The target is a DUF6894 domain-containing protein from Bosea, possibly just one domain of it, and the binder is a nanobody.

Target sequence: MPKYRFMTDDGDTLDLNPDWLDFPDDKAAIREAQRALADMARDSLPDGPHRVMRVVVEVVGGGVVYQASLEFNGEASSDMRAKANAGFAHGNGKLT

Starting nanobody: EVQLVESGGGLVQAGGSLRLSCVASGIIISNDILAWYRQPPGNERDWVATIRRDKLQYADSVKGRFTVSRDNAKNTLYLQMNSLEPEDTATYYCWDFDSLIWGQGTLVTVSS

Modelled complex:
Amino acid sequence: MPKYRFMTDDGDTLDLNPDWLDFPDDKAAIREAQRALADMARDSLPDGPHRVMRVVVEVVGGGVVYQASLEFNGEASSDMRAKANAGFAHGNGKLT
Amino acid sequence: EVQLVESGGGLVQAGGSLRLSCVASGIIISNDILAWYRQPPGNERDWVATIRRDKLQYADSVKGRFTVSRDNAKNTLYLQMNSLEPEDTATYYCWDFDSLIWGQGTLVTVSS
Repeated sequence: MPKYRFMTDDGDTLDLNPDWLDFPDDKAAIREAQRALADMARDSLPDGPHRVMRVVVEVVGGGVVYQASLEFNGEASSDMRAKANAGFAHGNGKLT
Repeated sequence: EVQLVESGGGLVQAGGSLRLSCVASGIIISNDILAWYRQPPGNERDWVATIRRDKLQYADSVKGRFTVSRDNAKNTLYLQMNSLEPEDTATYYCWDFDSLIWGQGTLVTVSS
């Protein structure tokens, strides 16, 4: 079987030295990477208003074959009240 | 485009030292997560060290012997390798996690 490794950043912990794992093809490895992102979000919901979680999939002899990320944005009631008092408009943090 | 160019490899006797350089273009190295990997002959690329802003991480096999640093003015990442052992023989690569770009590698051979 082809060997894949899953390099991850959950916003706090960076793992660039994961073990190599066997998967039948890129599609199977990509599905596992997507599940890993979901698990990061479930297990590591962040302190604070913003977090980006990433996974990079590498295959033996072929380099990177996939990358994905999830971005979390949250606001506490104190921050929401500050926006209302400032005359509510689409602020920099909510517009791109 | 992002490019990473390693240099400084060569032949050195066990116990010796080398400093590797990785010159970057297309990125500002202080903004990115950068790593050193090495590929021993006939093996896969193994992680050596990572720099993220002011945080450094090292593989257990190199702790206390290798030091990562950078020179922002030269946009260059360094790997200082001391107390080299024959097991350190490998092609050394720098890698930018943010752009996923690898350098071409520089060969280090440590003779006993």

The site is mostly strand, with some adjoining loop. It combines the target's hydrophobic Met7, Leu14, Leu16, Val56 and Val64 with its charged Asp9 and Arg54. Numbering runs sequentially along each chain, without an antibody scheme. All structures and binding outcomes here are computer predictions, not measurements.

Every substitution is in the nanobody. Each mutant is made from, and compared with, the incumbent, meaning the best design so far.

## Mutant 1

Problem: What follows from changing Thr50 to Glu and Arg52 to Phe, both in CDR2?

Solution: The mutant ranks far worse. In the incumbent, Arg52 forms a salt bridge with the target's Asp9, while Thr50 grazes its Leu14 and Leu16. The mutant cannot be placed reliably. Losing the charge pair or putting an acid beside leucines could each be costly, and the pair does not separate them.

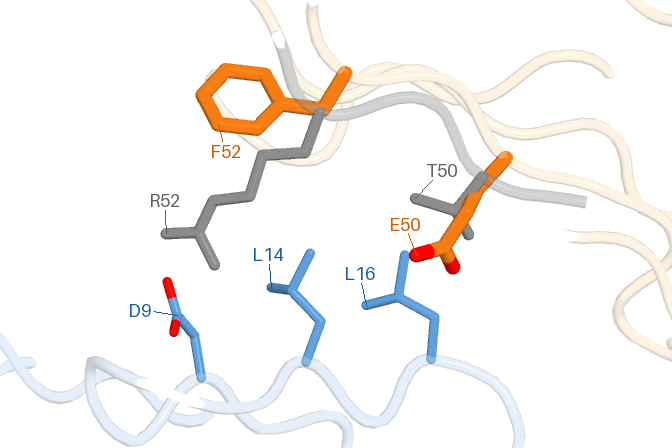
Thr50 to Glu and Arg52 to Phe near the target's Asp9, Leu14 and Leu16, with old side chains gray, new ones orange and target residues blue. Throughout, dashed lines are the polar contacts of just the one model drawn; the description keeps to bonds found in a majority of the models.

## Mutant 2

Problem: How does Arg52 to Tyr fare alone?

Solution: It is predicted to bind more weakly. The salt bridge to the target's Asp9 disappears, and tyrosine finds no lasting contact in its place. A neutral ring seems a poor replacement for a positive charge facing an acid.

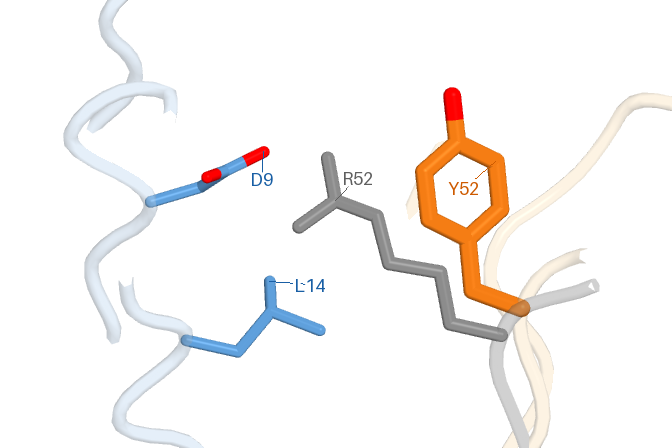
Arg52 to Tyr, with the target's Asp9 and Leu14.

## Mutant 3

Problem: In CDR3, what is the effect of Leu100 to Tyr?

Solution: The predicted effect is negative. Leucine rests against the target's Val56 and Gln67, whereas the tyrosine mutant has no dependable binding geometry. The ring may be too bulky for this spot.

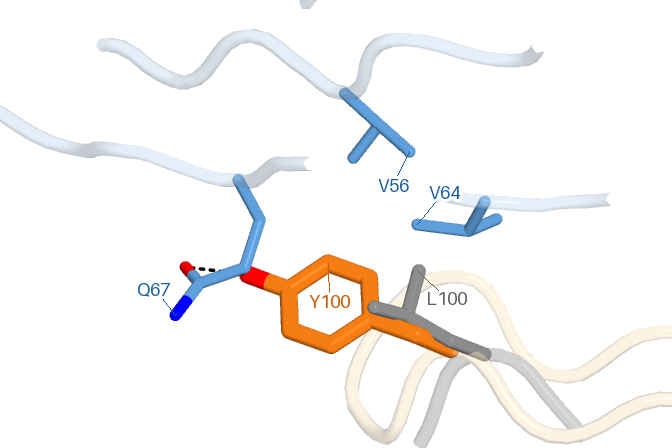
Leu100 to Tyr, with the target's Val56, Val64 and Gln67.

## Mutant 4

Problem: What happens when Phe97, in CDR3, goes to Gly?

Solution: The rank is about the same, and the incumbent stays. Phenylalanine lies against the target's Asp9, Leu14, Leu16, Arg54 and Val56. Glycine keeps only the backbone hydrogen bond to Arg54, and the nanobody shifts.

Its Asp32 now forms a salt bridge with the target's Arg54, Tyr37 meets Met7, and Glu44 hydrogen-bonds to the Gly61 backbone. Meanwhile, the nanobody's Tyr37 loses its bond to the Leu16 backbone, Trp47 leaves Asn17, and Trp95 leaves Leu16. The new arrangement apparently compensates for the missing ring.

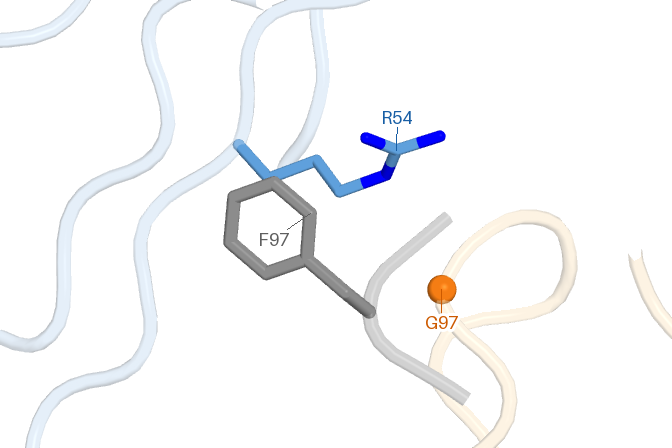
Phe97 to Gly near the target's Arg54, with the old binder laid onto the new pose.

## Mutant 5

Problem: How does Phe97 to Pro compare with the incumbent?

Solution: Predicted binding is much weaker, and no convincing pose emerges. Proline lacks phenylalanine's reach, restricts the backbone and has no amide hydrogen. It may therefore disturb the backbone bond to the target's Arg54, which even glycine retains.

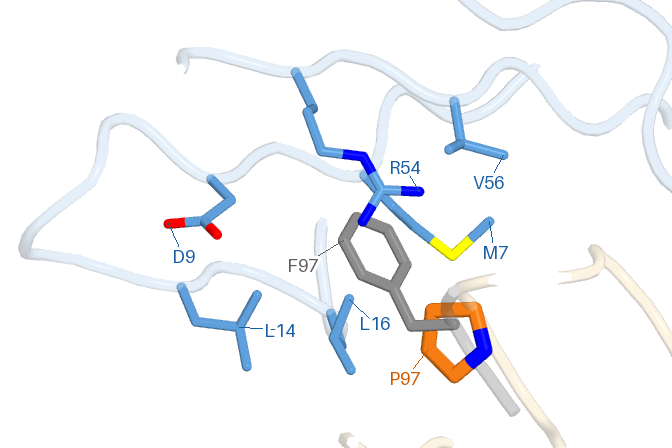
Phe97 to Pro, laid onto the earlier design's pose, with the target's Met7, Asp9, Leu14, Leu16, Arg54 and Val56.

## Mutant 6

Problem: And Phe97 to Asn?

Solution: This mutant ranks far worse, and its placement is uncertain. A small polar amide probably cannot cover the target's Leu14, Leu16 and Val56 as the ring does, and it may not permit the shift seen with glycine.

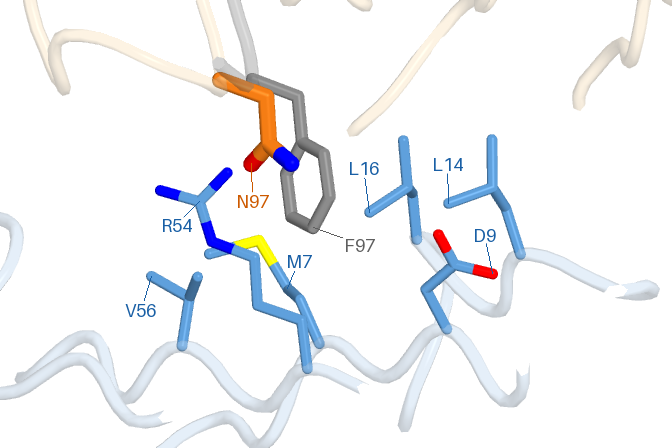
Phe97 to Asn, with the target's Met7, Asp9, Leu14, Leu16, Arg54 and Val56.

## Mutant 7

Problem: What comes of pairing Asp98 to Glu with Leu100 to Thr in CDR3?

Solution: The pair is predicted to bind more tightly and becomes the incumbent. Aspartate's salt bridge with the target's Arg54 gives way to glutamate packing against that residue. Threonine keeps leucine's contacts with the target's Val56 and Gln67 and adds Val64.

Elsewhere, the nanobody's Trp95 reaches Val56, Phe97 reaches Met7, and Glu44 bonds to the Gly61 backbone, though Phe97 loses its backbone bond to Arg54. A smaller residue at 100 may let the loop settle closer, but this mutant cannot assign credit to either substitution.

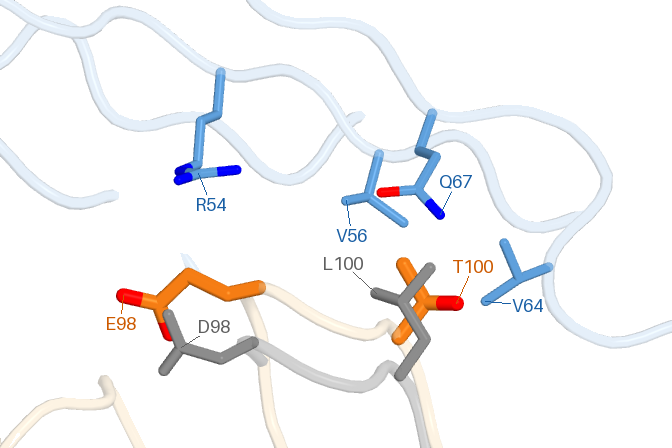
Asp98 to Glu and Leu100 to Thr, with the target's Arg54, Val56, Val64 and Gln67.

## Mutant 8

Problem: How do Phe97 to Val and Thr100 to Met perform together?

Solution: They rank far lower, with no trustworthy pose. The incumbent's Phe97 spans the target from Met7 and Leu16 to Arg54 and Val56, while Thr100 sits by Val64. Both replacements are hydrophobic, but valine may be too short, methionine too long, or both.

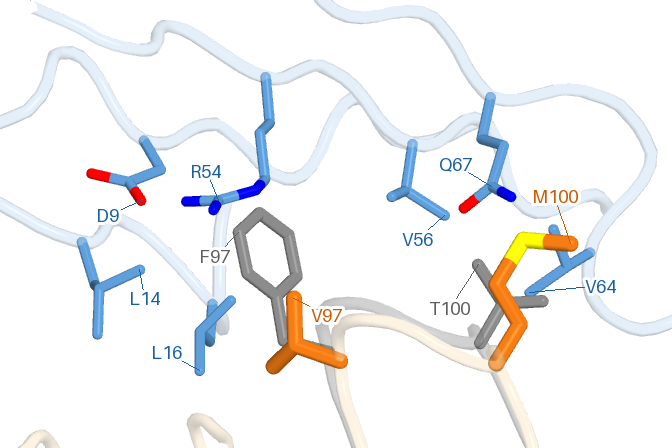
Phe97 to Val and Thr100 to Met, with the target's Asp9, Leu14, Leu16, Arg54, Val56, Val64 and Gln67.

## Mutant 9

Problem: What does Thr100 to Gln do?

Solution: The predicted effect is strongly negative. Threonine nestles against the target's Val56, Val64 and Gln67, but with glutamine the complex is no longer modelled with confidence. Both residues are polar, so length and shape seem the likelier issue.

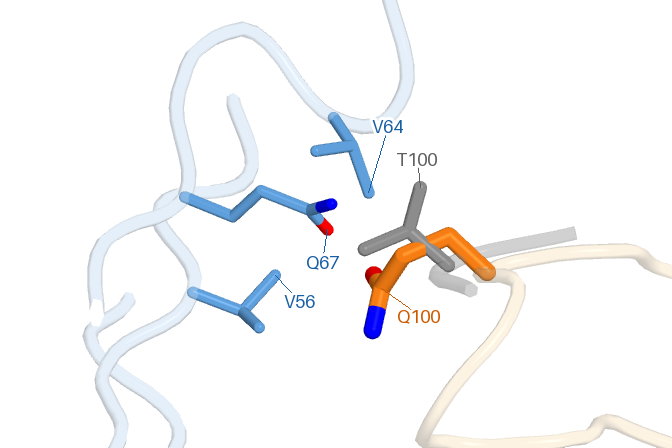
Thr100 to Gln, with the target's Val56, Val64 and Gln67.

## Mutant 10

Problem: In CDR1, what results from Ala35 to Pro?

Solution: The mutant ranks higher and takes over as incumbent. Alanine only brushes the target's Leu16, whereas proline packs against it. The nanobody's Arg52 also gains a hydrogen bond to the Asp12 backbone and contact with Leu14.

In exchange, its Trp95 leaves Leu16, Phe97 leaves Leu14, and Glu44 loses the bond to Gly61. Proline's compact nonpolar ring plausibly fills space beside Leu16 that a methyl group leaves open.

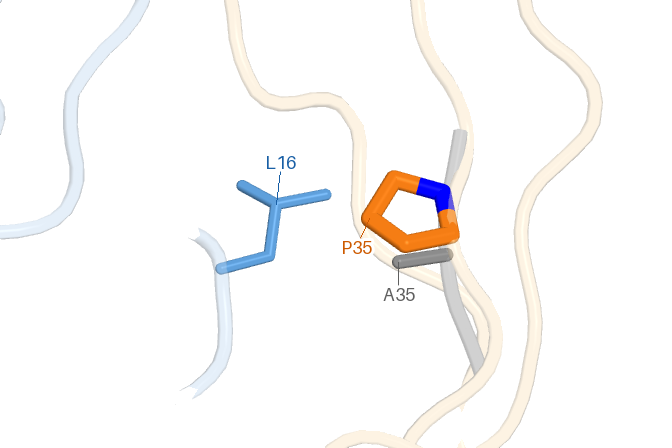
Ala35 to Pro, with the target's Leu16.

## Mutant 11

Problem: What is the outcome of Arg53 to Lys, in CDR2, with Thr100 to Ile?

Solution: The mutant ranks worse. Arginine's glancing contact with the target's Gly11 is not sustained by lysine, and neighbouring Arg52 loses its bond to the Asp12 backbone. Isoleucine touches the same Val56, Val64 and Gln67 as threonine. The visible losses are in CDR2, but either substitution could cause them.

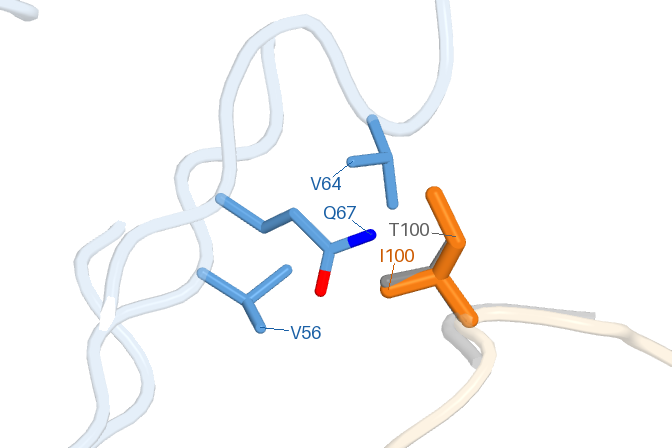
Thr100 to Ile, with the target's Val56, Val64 and Gln67.

## Mutant 12

Problem: How does Pro35 to Asp fare alongside Glu98 to Tyr?

Solution: Much weaker binding is predicted, and the nanobody finds no reliable position. In the incumbent, proline lies on the target's Leu16 and glutamate on its Arg54. A charge against leucine is probably unfavorable, as may be removing an acid from beside arginine. Their shares cannot be told apart.

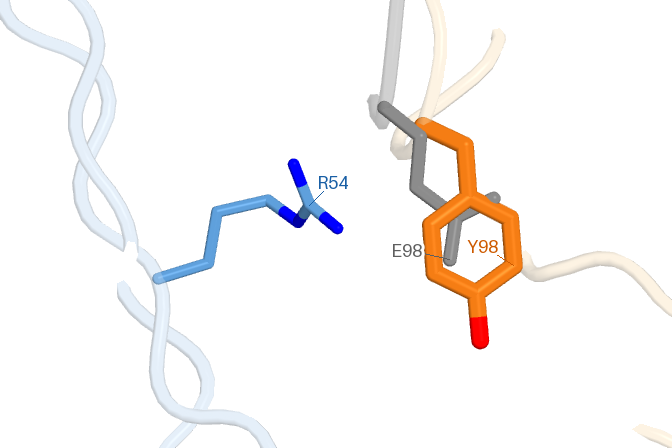
Glu98 to Tyr near the target's Arg54, laid onto the earlier design's pose.

## Mutant 13

Problem: What is the effect of Phe97 to Gln?

Solution: It ranks far lower. Phenylalanine contacts the target's Met7, Thr8, Asp9, Leu16, Arg54 and Val56, and glutamine retains only Arg54. As with asparagine, a polar amide appears unable to stand in for a broad nonpolar face.

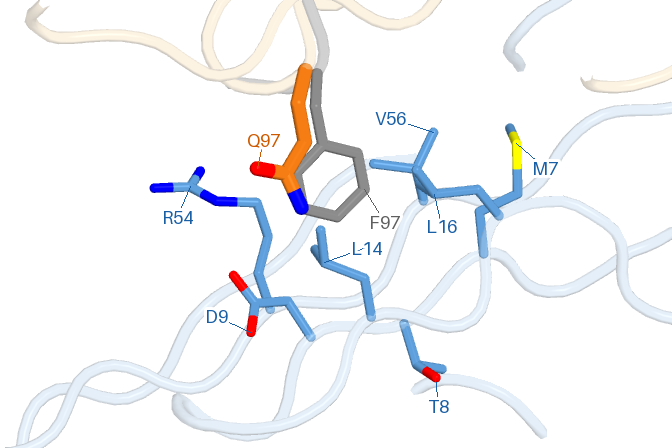
Phe97 to Gln, with the target's Met7, Thr8, Asp9, Leu14, Leu16, Arg54 and Val56.

## Mutant 14

Problem: Where does Thr100 to Tyr rank?

Solution: It ranks far worse than the incumbent. Tyrosine keeps the target's Val56 and Gln67, even hydrogen-bonding to the latter, but loses Val64. The nanobody's Glu44 also ends up near the target's Glu58, a like charge. The added bond seemingly cannot offset poorer fit and repulsion.

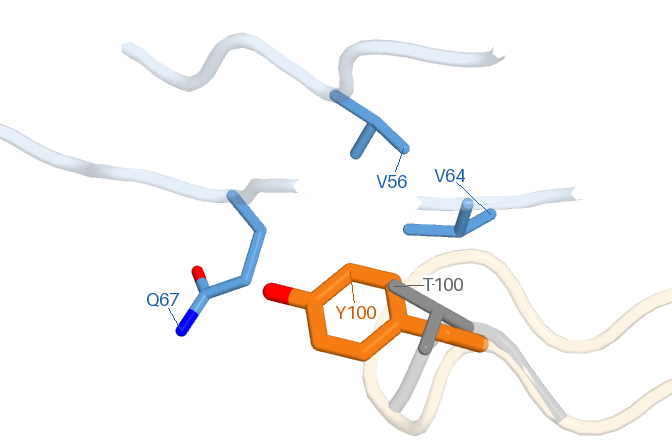
Thr100 to Tyr, with the target's Val56, Val64 and Gln67.

## Mutant 15

Problem: What follows from Thr50 to Leu in CDR2 together with Trp95 to Tyr in CDR3?

Solution: The predicted effect is large and negative. Thr50 packs against the target's Leu16 in the incumbent, but leucine only skims Leu14 and Leu16. Trp95 presses on the target's Met7 and Val56, while the smaller tyrosine merely grazes these and Val64.

The nanobody's Glu98 gains a salt bridge with Arg54, but Arg52 loses its Asp12 bond and Phe97 leaves Asp9. Looser packing is the likely cost, though neither substitution is isolated.

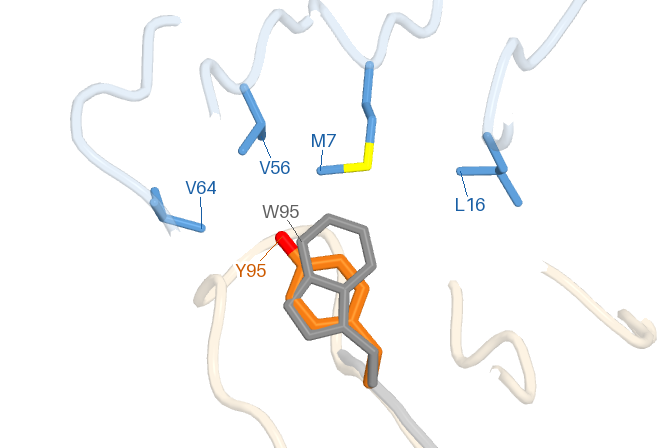
Trp95 to Tyr, with the target's Met7, Leu16, Val56 and Val64.

## Mutant 16

Problem: How do Glu98 to Tyr and Thr100 to Phe fare as a pair?

Solution: The mutant is predicted to bind far more weakly. Tyrosine, like glutamate, lies against the target's Arg54. Phenylalanine keeps Val56 and Gln67 but trades Val64 for Arg54, and the nanobody's Phe97 loses Met7 and Thr8. Together, the new rings may crowd CDR3 out of position.

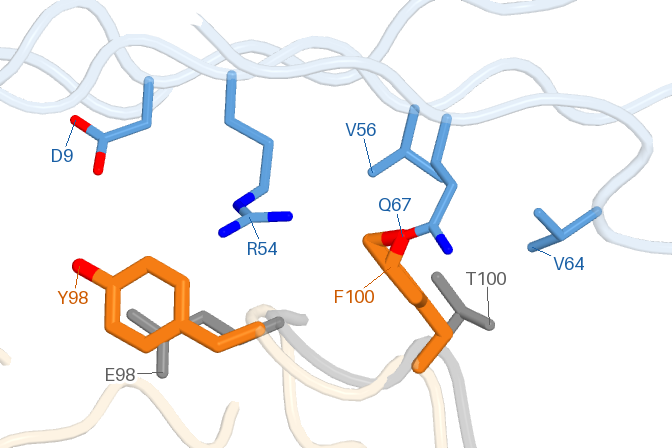
Glu98 to Tyr and Thr100 to Phe, with the target's Asp9, Arg54, Val56, Val64 and Gln67.

## Mutant 17

Problem: What does Thr100 to Leu, restoring the starting residue, do?

Solution: It ranks lower. Leucine touches the target's Val56 and Gln67 but misses Val64. The nanobody's Phe97 loses Met7 and Thr8, Arg52 loses its Asp12 bond, and Glu44 approaches the like-charged Glu58. This isolates an advantage for threonine in this background, and suggests that it helped in mutant 7.

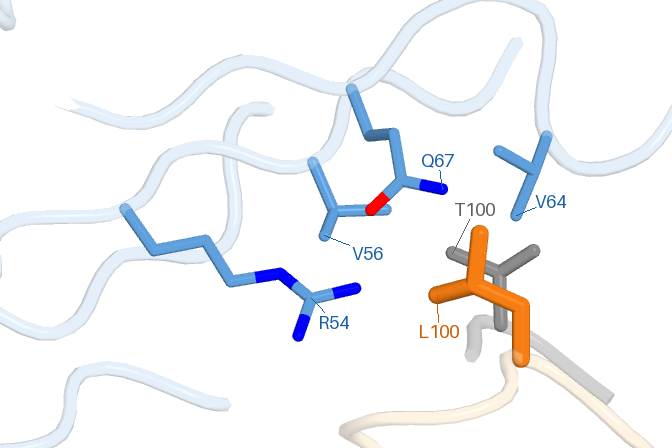
Thr100 to Leu, with the target's Arg54, Val56, Val64 and Gln67.

## What the target wants

The best design is mutant 10, carrying Ala35 to Pro, Asp98 to Glu and Leu100 to Thr. It ranks far better than the start, with moderate confidence in its predicted interface.

Final nanobody: EVQLVESGGGLVQAGGSLRLSCVASGIIISNDILPWYRQPPGNERDWVATIRRDKLQYADSVKGRFTVSRDNAKNTLYLQMNSLEPEDTATYYCWDFESTIWGQGTLVTVSS

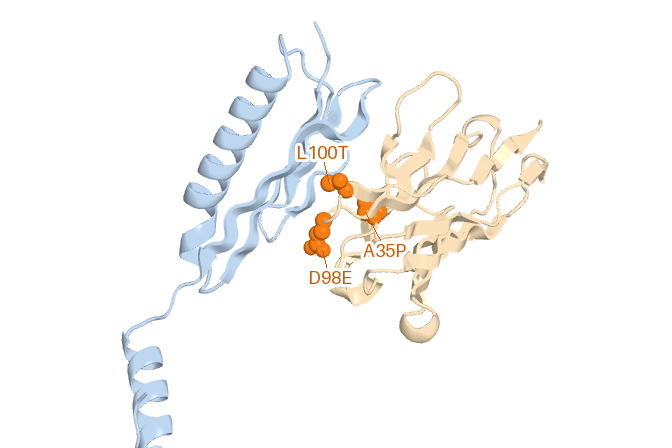
The final complex, with the target pale blue, the binder pale orange and side chains that differ from the start as orange spheres.

The predictions favor large aromatics at nanobody positions 95 and 97, with Trp95 covering the target's Met7 and Val56 and Phe97 spreading across the strands. They favor a compact proline at 35 against the target's Leu16, and a positive arginine at 52 facing its Asp9. Position 100 does best with small threonine, which reaches the target's Val64.

The nanobody's Glu98 against Arg54 and Thr50 against Leu16 belong to the favored design, but neither is tested alone. Its Ile33 and framework residues Tyr37, Glu44, Arg45 and Trp47 complete the interface and are never varied.

The predictions disfavor amides or proline at 97, where glycine only breaks even through a shifted pose. They also disfavor aromatics at 52, longer or bulkier side chains at 100 and, on evidence from paired substitutions only, acids beside the target's Leu16.